# Reading a Nanobody Interface on a Shewanella DUF3168 Protein

The target is a DUF3168 domain-containing protein from Shewanella, and the binder is a nanobody.

Target sequence: MIDIALKDELEKLSMVPVYFMVAPESAIDNFIVITPLANQFNAAMDPRYHVNFQISVYNKSVLNGRILQGVIFDKFYGYSGDINSAKESYRVLNVNLMEQQPIFENDTKLYQFITDINLTMNNR

Starting nanobody sequence: QVQLVQSGGGLVQAGGSLRLSCAASVRSFRYLDMGWYRQAPGKQRELVADISSDGSTNYADSGKGRFTISRDNAKNTVYLQMNRLKPEDTAVYYCHARSIFSDTAEAWGQGTQVTVSS

In silico complex, binder last:
Amino acid sequence: MIDIALKDELEKLSMVPVYFMVAPESAIDNFIVITPLANQFNAAMDPRYHVNFQISVYNKSVLNGRILQGVIFDKFYGYSGDINSAKESYRVLNVNLMEQQPIFENDTKLYQFITDINLTMNNR
Amino acid sequence: QVQLVQSGGGLVQAGGSLRLSCAASVRSFRYLDMGWYRQAPGKQRELVADISSDGSTNYADSGKGRFTISRDNAKNTVYLQMNRLKPEDTAVYYCHARSIFSDTAEAWGQGTQVTVSS
């Protein structure tokens, strides 16, 4: 699954744990959460396959969270190439990003830095 | 997983110099705090020097004035220049890395023997 490959890339890039959908209650470190977003397909306008994720950086430090979001941007902005998991490789033709305003979560005292990522691929 | 590969150790006479190198297999090396530790036989591992991601350095008293830590972010490499070596500097030297983004993630090099003969 390309989401597993994305997780593996983000862990190598950041050295923080990366989770799908939600972090476990046992999490004791800063982390990243990957959330699948609704995909849009229109063969008449764009026959290529698009996969969308939200990447949420959670960090106790506003500065370090901002830096990590920038590292993710620099890795993926306009990227063309392979994204690999342990078992499979996915050819990505292009990556588009949109960063959202950061959020402070009062309950957890973590800053959240959100990047929406769109991966363009030839095939599913 | 960050991997740290060390080089540059060996045998040297007292008063001599060695430069240790540690190359990191990461894409975000500039955001690592790096350090050098050593362990002599029968002793606990001790800090020798560290260099923060912003370039700030800290030295243990045992090597202060003789040892210099530096980093080359373009080569993903940290160095320890050791001058005026003494027999008591004989130890296995370990490279250490910790991410500024993580509270718990760290990595260690494989170790390199430094032997200073009298």

Everything said here about structure and binding comes from computational prediction, not from measurement. Residues are numbered sequentially along each chain as shown, not by an antibody numbering scheme.

## Round 1: Ser99Glu and Asp103Asn

The starting design is the first baseline, and both mutations fall in its CDR3. Ser99 hydrogen-bonds to the backbone of the target's Ser14 and packs against target Met15. Asp103 forms a salt bridge with target Lys60 and a backbone hydrogen bond to target Asp29, whose like charge sits close by.

With Ser99Glu and Asp103Asn, the binder likely ranks far below the baseline. The model gives no trustworthy placement for the variant, so its new contacts can't be read. One plausible factor is that Asn, being neutral, can't keep the salt bridge to Lys60, but the two changes can't be separated. The baseline stays as it is.

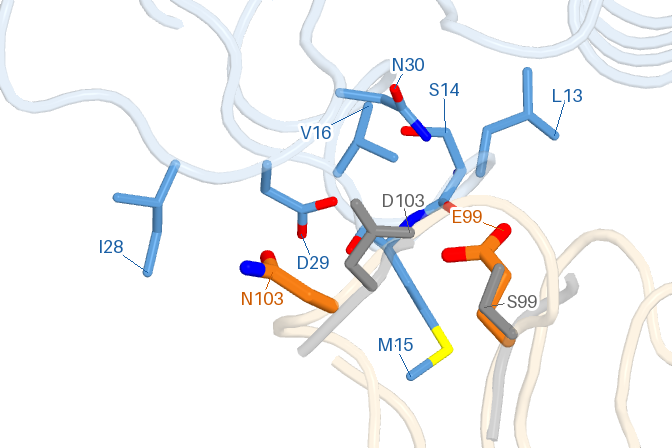
Ser99Glu and Asp103Asn laid onto the earlier design's pose, with the old side chains in gray, the new ones in orange and target residues including Ser14, Met15 and Asp29 in blue. The close-ups each come from a single predicted structure, whose polar contacts are dashed; only those that persist from model to model count as bonds in the text.

## Round 2: Tyr31Phe and Ile100Gly

Tyr31, in CDR1, packs against the target's Ile67 and Val71. Ile100, in CDR3, makes a backbone hydrogen bond to target Asn64.

Re: Tyr31Phe with Ile100Gly on this binder, the prediction is that it binds the target much more loosely. Again the pose is too uncertain to show what replaces the old contacts. Gly removes the whole side chain at 100, which may leave that loop less well held, though the pairing leaves the blame unassigned. The baseline is unchanged.

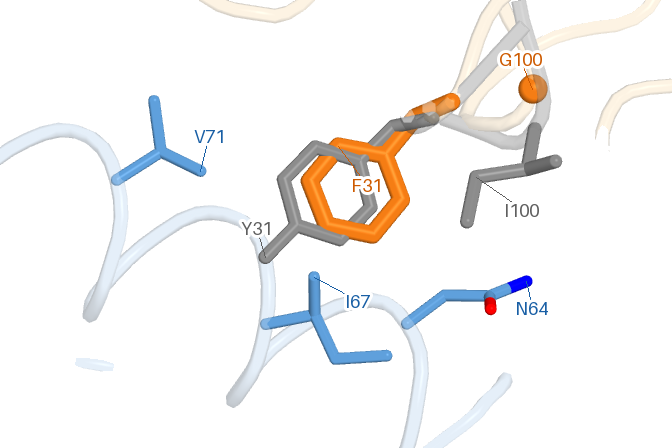
Tyr31Phe and Ile100Gly near target residues Asn64, Ile67 and Val71.

## Round 3: Val26Ile and Tyr31Trp

Both mutations are in CDR1. Val26 has no lasting contact with the target, while Tyr31 packs against target Ile67 and Val71.

Modelling suggests that, upon Val26Ile and Tyr31Trp, the binder gains affinity for the target. Ile26 now packs against target Met15, and Trp31 keeps the same two partners as Tyr31. Both new side chains are larger and offer more nonpolar surface to nonpolar neighbours, a likely reason for the gain, though the share of each is unknown. Both mutations carry forward into the new baseline.

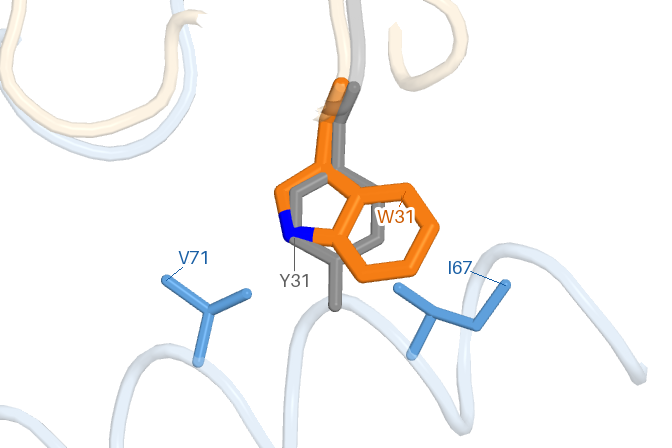
Tyr31Trp beside target residues Ile67 and Val71.

## Round 4: Arg27Glu

Arg27, also in CDR1, sits close to the target's Lys75, so two positive charges face each other.

Scored against the baseline, Arg27Glu is predicted to be better. Glu27 forms a salt bridge with Lys75 and packs along it. Swapping repulsion for attraction is the probable cause, and because this mutation is made alone, the gain belongs to it. Glu27 joins the baseline.

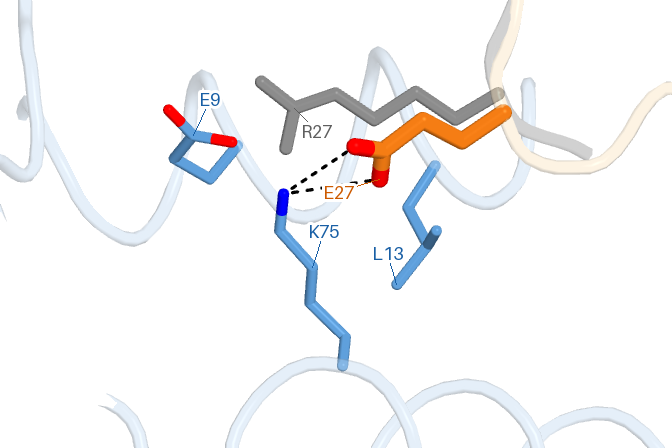
Arg27Glu near target residues Glu9, Leu13 and Lys75.

## Round 5: Asp103Leu

In the baseline, Asp103 still has its salt bridge to target Lys60, its backbone hydrogen bond to target Asp29, and the like charge of Asp29 nearby.

Binding to the target, given Asp103Leu, is predicted to stay about level. Leu103 keeps the backbone hydrogen bond and packs against Asp29 and Lys60, while neighbouring Thr104 loses its own backbone hydrogen bond to Asp29. Leu has no charge, so it gives up the attraction to Lys60 and the repulsion from Asp29 together, and these may roughly cancel. The mutation isn't carried forward.

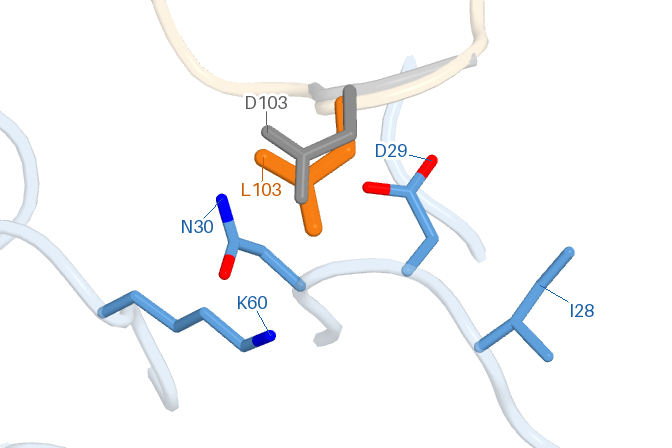
Asp103Leu among target residues Ile28, Asp29, Asn30 and Lys60.

## Round 6: Asp103Leu and Thr104Val

Asp103Leu returns, now joined by a change at its neighbour. Thr104 packs against target Asp29 and hydrogen-bonds to it through both backbone and side chain.

Honestly, the Asp103Leu and Thr104Val mutant looks like a wash in the predictions. Leu103 keeps its backbone hydrogen bond to Asp29 and packs against Asp29, Asn30 and Lys60. Val104 keeps only its packing on Asp29. Val can't replace the side-chain hydrogen bond of Thr, yet the added nonpolar contact at 103 may compensate. Neither mutation enters the baseline.

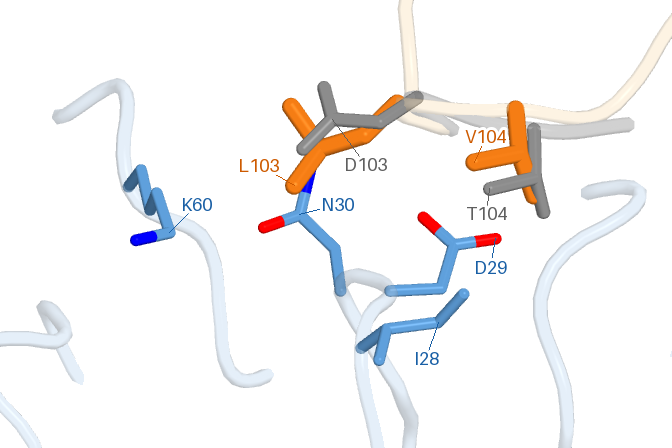
Asp103Leu and Thr104Val near target residues Ile28, Asp29, Asn30 and Lys60.

## Round 7: Ser28Thr and Thr104Val

Ser28, in CDR1, hydrogen-bonds to the backbone of the target's Leu13. Thr104 has the Asp29 contacts described in the previous round.

With Ser28Thr and Thr104Val, the binder likely ranks above the baseline. Thr28 keeps the hydrogen bond and also packs against Leu13. Val104 loses its hydrogen bonds to Asp29 but packs against both Ile28 and Asp29 of the target, and the binder's Ile100 now packs against target Asn64. The extra nonpolar contact is a reasonable explanation, without showing which mutation matters more. Both are carried forward.

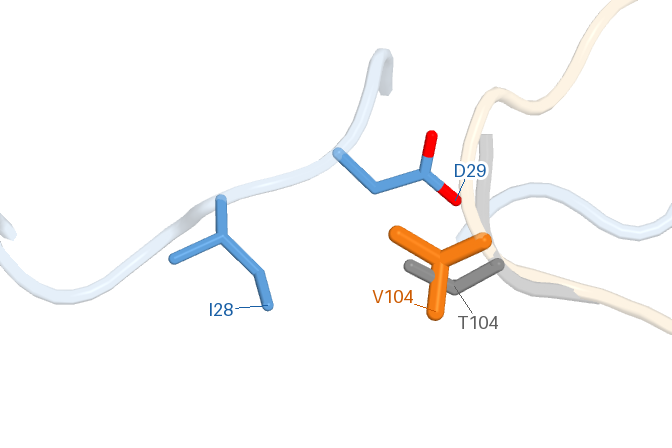
Thr104Val beside target residues Ile28 and Asp29.

## Round 8: Ser99Val and Ala105Trp

Both CDR3 residues pack against target Met15, and Ser99 also hydrogen-bonds to the backbone of target Ser14.

Re: Ser99Val with Ala105Trp on this binder, the prediction is looser binding. Val99 and Trp105 still pack against Met15, but the hydrogen bond to Ser14 is gone, as Val has no polar group to make it. Ser102 and Asp103 pick up new contacts with Met15 and Asn30, while Thr28, Trp31 and Phe101 each lose one. The lost hydrogen bond may contribute, but the effects of the pair remain mixed. The baseline holds.

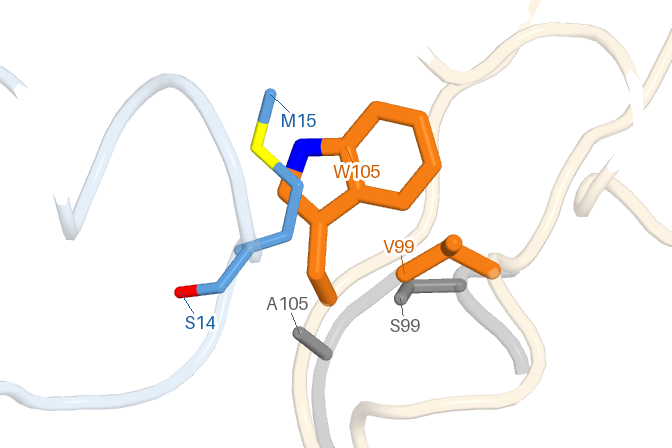
Ser99Val and Ala105Trp around target residues Ser14 and Met15.

## Round 9: Thr28Tyr and Phe101Tyr

Thr28 hydrogen-bonds to the backbone of target Leu13 and packs against that residue. Phe101, in CDR3, packs against target Ser14, Asn64, Ile67 and Leu68, with backbone hydrogen bonds to Asn30 and Asn59.

Modelling suggests that, upon Thr28Tyr and Phe101Tyr, the binder loses a great deal of affinity for the target. Tyr28 packs against Leu13, Val71 and Asp74 and hydrogen-bonds to the backbone of Lys75 instead. Tyr101 keeps its packing but loses the hydrogen bond to Asn59. Elsewhere, Ile26 comes away from Met15 and Trp31 from Val71. The much larger Tyr28 may crowd its CDR1 neighbours, though Phe101Tyr could share the cost. Neither change is kept.

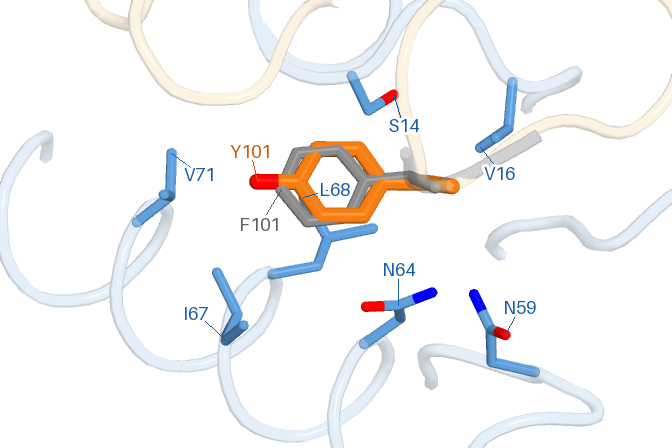
Phe101Tyr among target residues including Asn59, Asn64, Ile67 and Leu68.

## Round 10: Ile26Met and Glu27Asp

Ile26 packs against target Met15, and Glu27 both packs against target Lys75 and forms a salt bridge with it.

Scored against the baseline, Ile26Met with Glu27Asp is predicted to be worse. Met26 reaches both Leu13 and Met15. Asp27 retains the salt bridge but not the packing, and Ile100 loses its contact with Asn64. Asp has the right charge on a shorter side chain, which may explain part of the loss. The baseline remains.

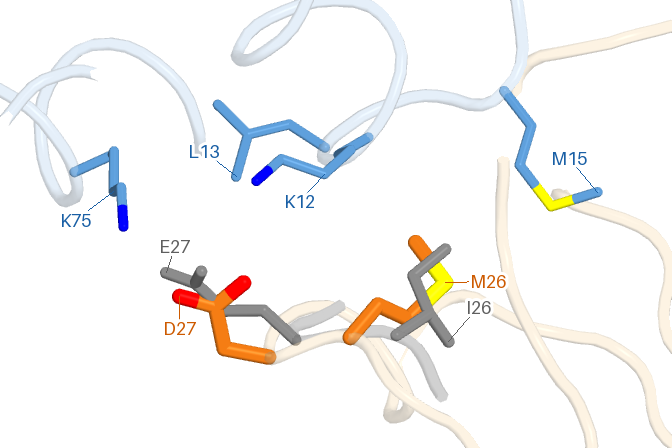
Ile26Met and Glu27Asp near target residues Lys12, Leu13, Met15 and Lys75.

## Round 11: Glu27Arg and Arg98Lys

Glu27 has its salt bridge and packing with target Lys75. Arg98, in CDR3, makes no lasting contact with the target.

Binding to the target, given Glu27Arg and Arg98Lys, is predicted to drop. Arg27 has no steady contact, and neither does Lys98. Putting a positive charge back near Lys75 is the likelier cause, in keeping with the single change in Round 4, though Arg98Lys isn't tested separately. Glu27 and Arg98 stay.

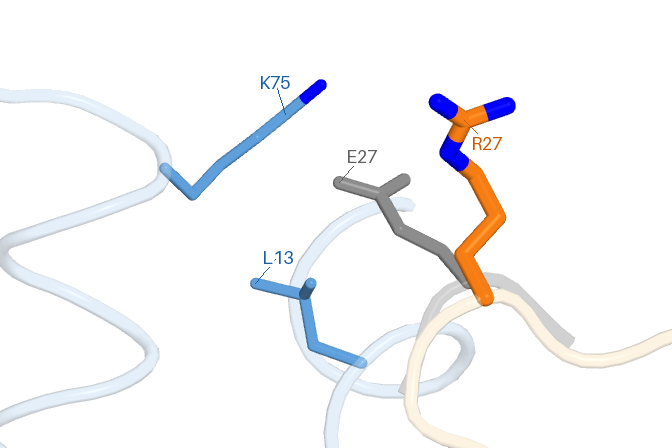
Glu27Arg near target residues Leu13 and Lys75.

## Round 12: Glu27Asp and Phe101Ala

Glu27 again starts with its Lys75 contacts, and Phe101 with its packing on Ser14, Asn64, Ile67 and Leu68 and its backbone hydrogen bonds to Asn30 and Asn59.

Honestly, the Glu27Asp and Phe101Ala mutant looks like a large step backward in the predictions. No reliable pose emerges, so the new contacts stay unknown. Ala lacks the big aromatic side chain that fills this part of the interface, which probably hurts, although Glu27Asp changes at the same time. The baseline is untouched.

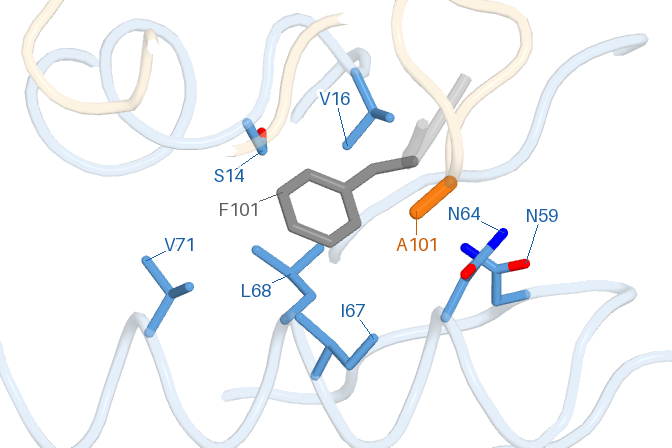
Phe101Ala laid onto the earlier design's pose, near target residues including Ser14, Asn64, Ile67 and Leu68.

## Round 13: Leu32Thr

Leu32, at the end of the CDR1 stretch seen so far, only grazes target Met15.

With Leu32Thr, the binder likely ranks alongside the baseline. Thr32 has no steady contact with the target, and Ile26 and Ala105 both lose their packing on Met15. Those losses would suggest a penalty, so the contacts don't explain the level result. Leu32 is retained.

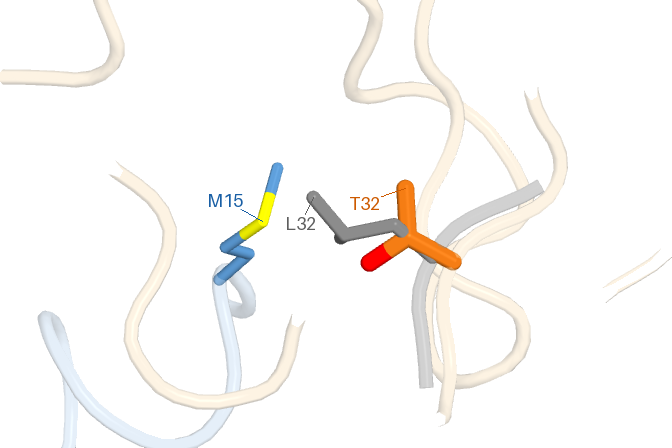
Leu32Thr near target residue Met15.

## Round 14: Thr28Gly and Ser102Asp

Thr28 has its hydrogen bond and packing at target Leu13. Ser102, in CDR3, hydrogen-bonds to target Asp29.

Re: Thr28Gly with Ser102Asp on this binder, the prediction is far looser binding. Gly28 only brushes Lys12 and Leu13. Asp102 packs against Asn30 but brings a like charge close to Asp29, while Asp103 loses its backbone hydrogen bond there and Ile100 its packing on Asn64. A new backbone hydrogen bond between Glu27 and Lys12 doesn't offset this. Repulsion between the two acids is a likely contributor, with the loss of the Thr28 side chain as another candidate. The baseline stands.

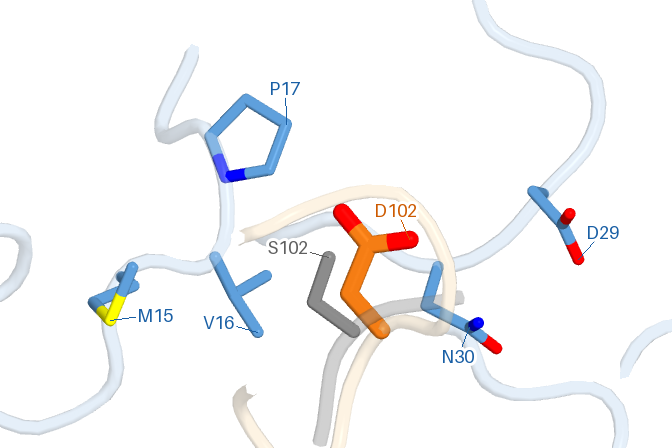
Ser102Asp among target residues including Met15, Val16, Asp29 and Asn30.

## Round 15: Ser102Asn and Ala105Pro

Ser102 hydrogen-bonds to target Asp29, and Ala105 packs against target Met15.

Modelling suggests that, upon Ser102Asn and Ala105Pro, the binder loses much of its affinity for the target. Asn102 packs against Val16 instead of bonding to Asp29, and Pro105 has only a glancing contact with Met15. Asp103 loses its backbone hydrogen bond to Asp29, Val104 its packing there, and Ile100 its packing on Asn64. The larger Asn may not fit where Ser does, but Pro105 could equally disturb the loop. Neither mutation is adopted.

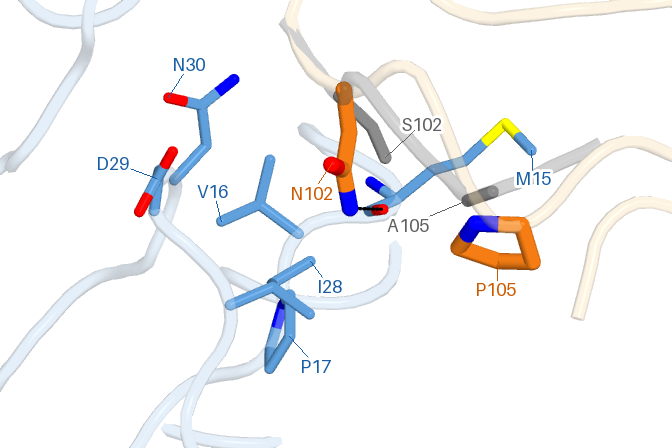
Ser102Asn and Ala105Pro near target residues including Met15, Val16, Ile28 and Asp29.

## Round 16: Ser99Asn and Phe101His

Ser99 hydrogen-bonds to the backbone of target Ser14 and packs against Met15. Phe101 holds the same broad set of contacts as in Round 12.

Scored against the baseline, Ser99Asn with Phe101His is predicted to be far worse. The pose is too uncertain to read new contacts from. His is smaller and more polar than Phe, so it probably suits the nonpolar neighbours Ile67 and Leu68 less well, but Ser99Asn may also contribute. The baseline from Round 7 is therefore the overall best.

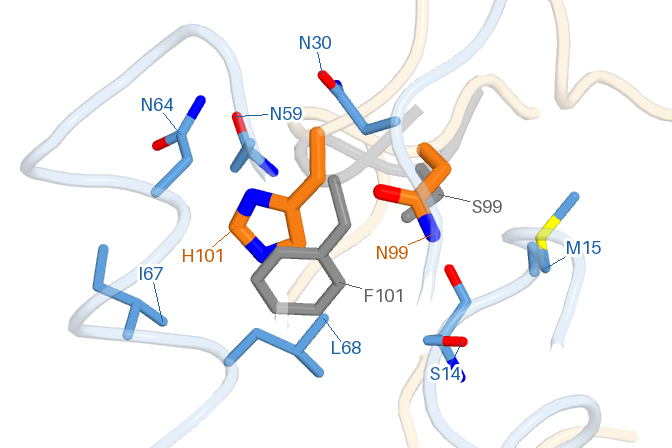
Ser99Asn and Phe101His laid onto the earlier design's pose, near target residues including Ser14, Met15, Asn64 and Ile67.

## The final design

The best design carries Val26Ile, Arg27Glu, Ser28Thr, Tyr31Trp and Thr104Val. It is predicted to rank far above the starting design, and its modelled interface is held with moderate confidence.

Final nanobody sequence: QVQLVQSGGGLVQAGGSLRLSCAASIETFRWLDMGWYRQAPGKQRELVADISSDGSTNYADSGKGRFTISRDNAKNTVYLQMNRLKPEDTAVYYCHARSIFSDVAEAWGQGTQVTVSS

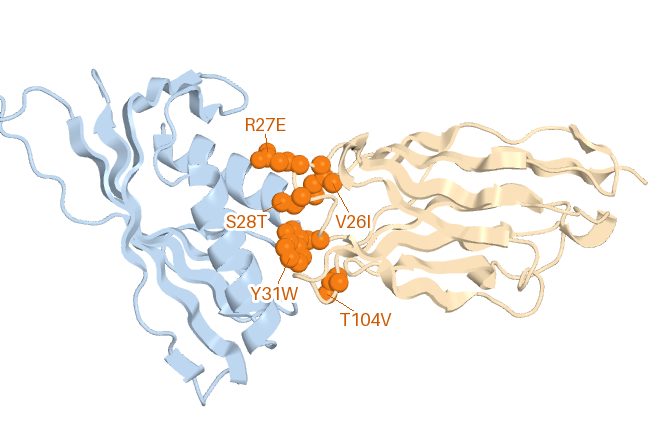
The whole final complex, with the target in pale blue, the binder in pale orange and the side chains that differ from the start as orange spheres.

## What this target wants from a binder

The predictions favor a CDR1 that matches the target's mix of charge and nonpolar surface. The clearest lesson is at 27, where an acid facing Lys75 beats Arg; Glu seems preferable to the shorter Asp, though Asp is tried only alongside other changes. Position 31 favors a large aromatic, with Trp beside Ile67 and Val71, and 26 favors Ile against Met15. At 28, a small side chain that can both hydrogen-bond and pack at Leu13 looks best; Gly and Tyr each appear in variants that fare far worse.

In CDR3, Phe101 looks like the anchor. Tyr, Ala and His there all accompany large predicted losses, but always with a second mutation. Ser99 and Ser102 are best left small and polar, and a second acid near Asp29 at 102 is best avoided. Ala105 is safer than Trp or Pro, and Ile100 safer than Gly, with the same caution about paired changes.

Some positions are more forgiving. Asp103 can become Leu, and Leu32 can become Thr, with little predicted change. Val104 is acceptable and belongs to the best design, but its own contribution is never isolated.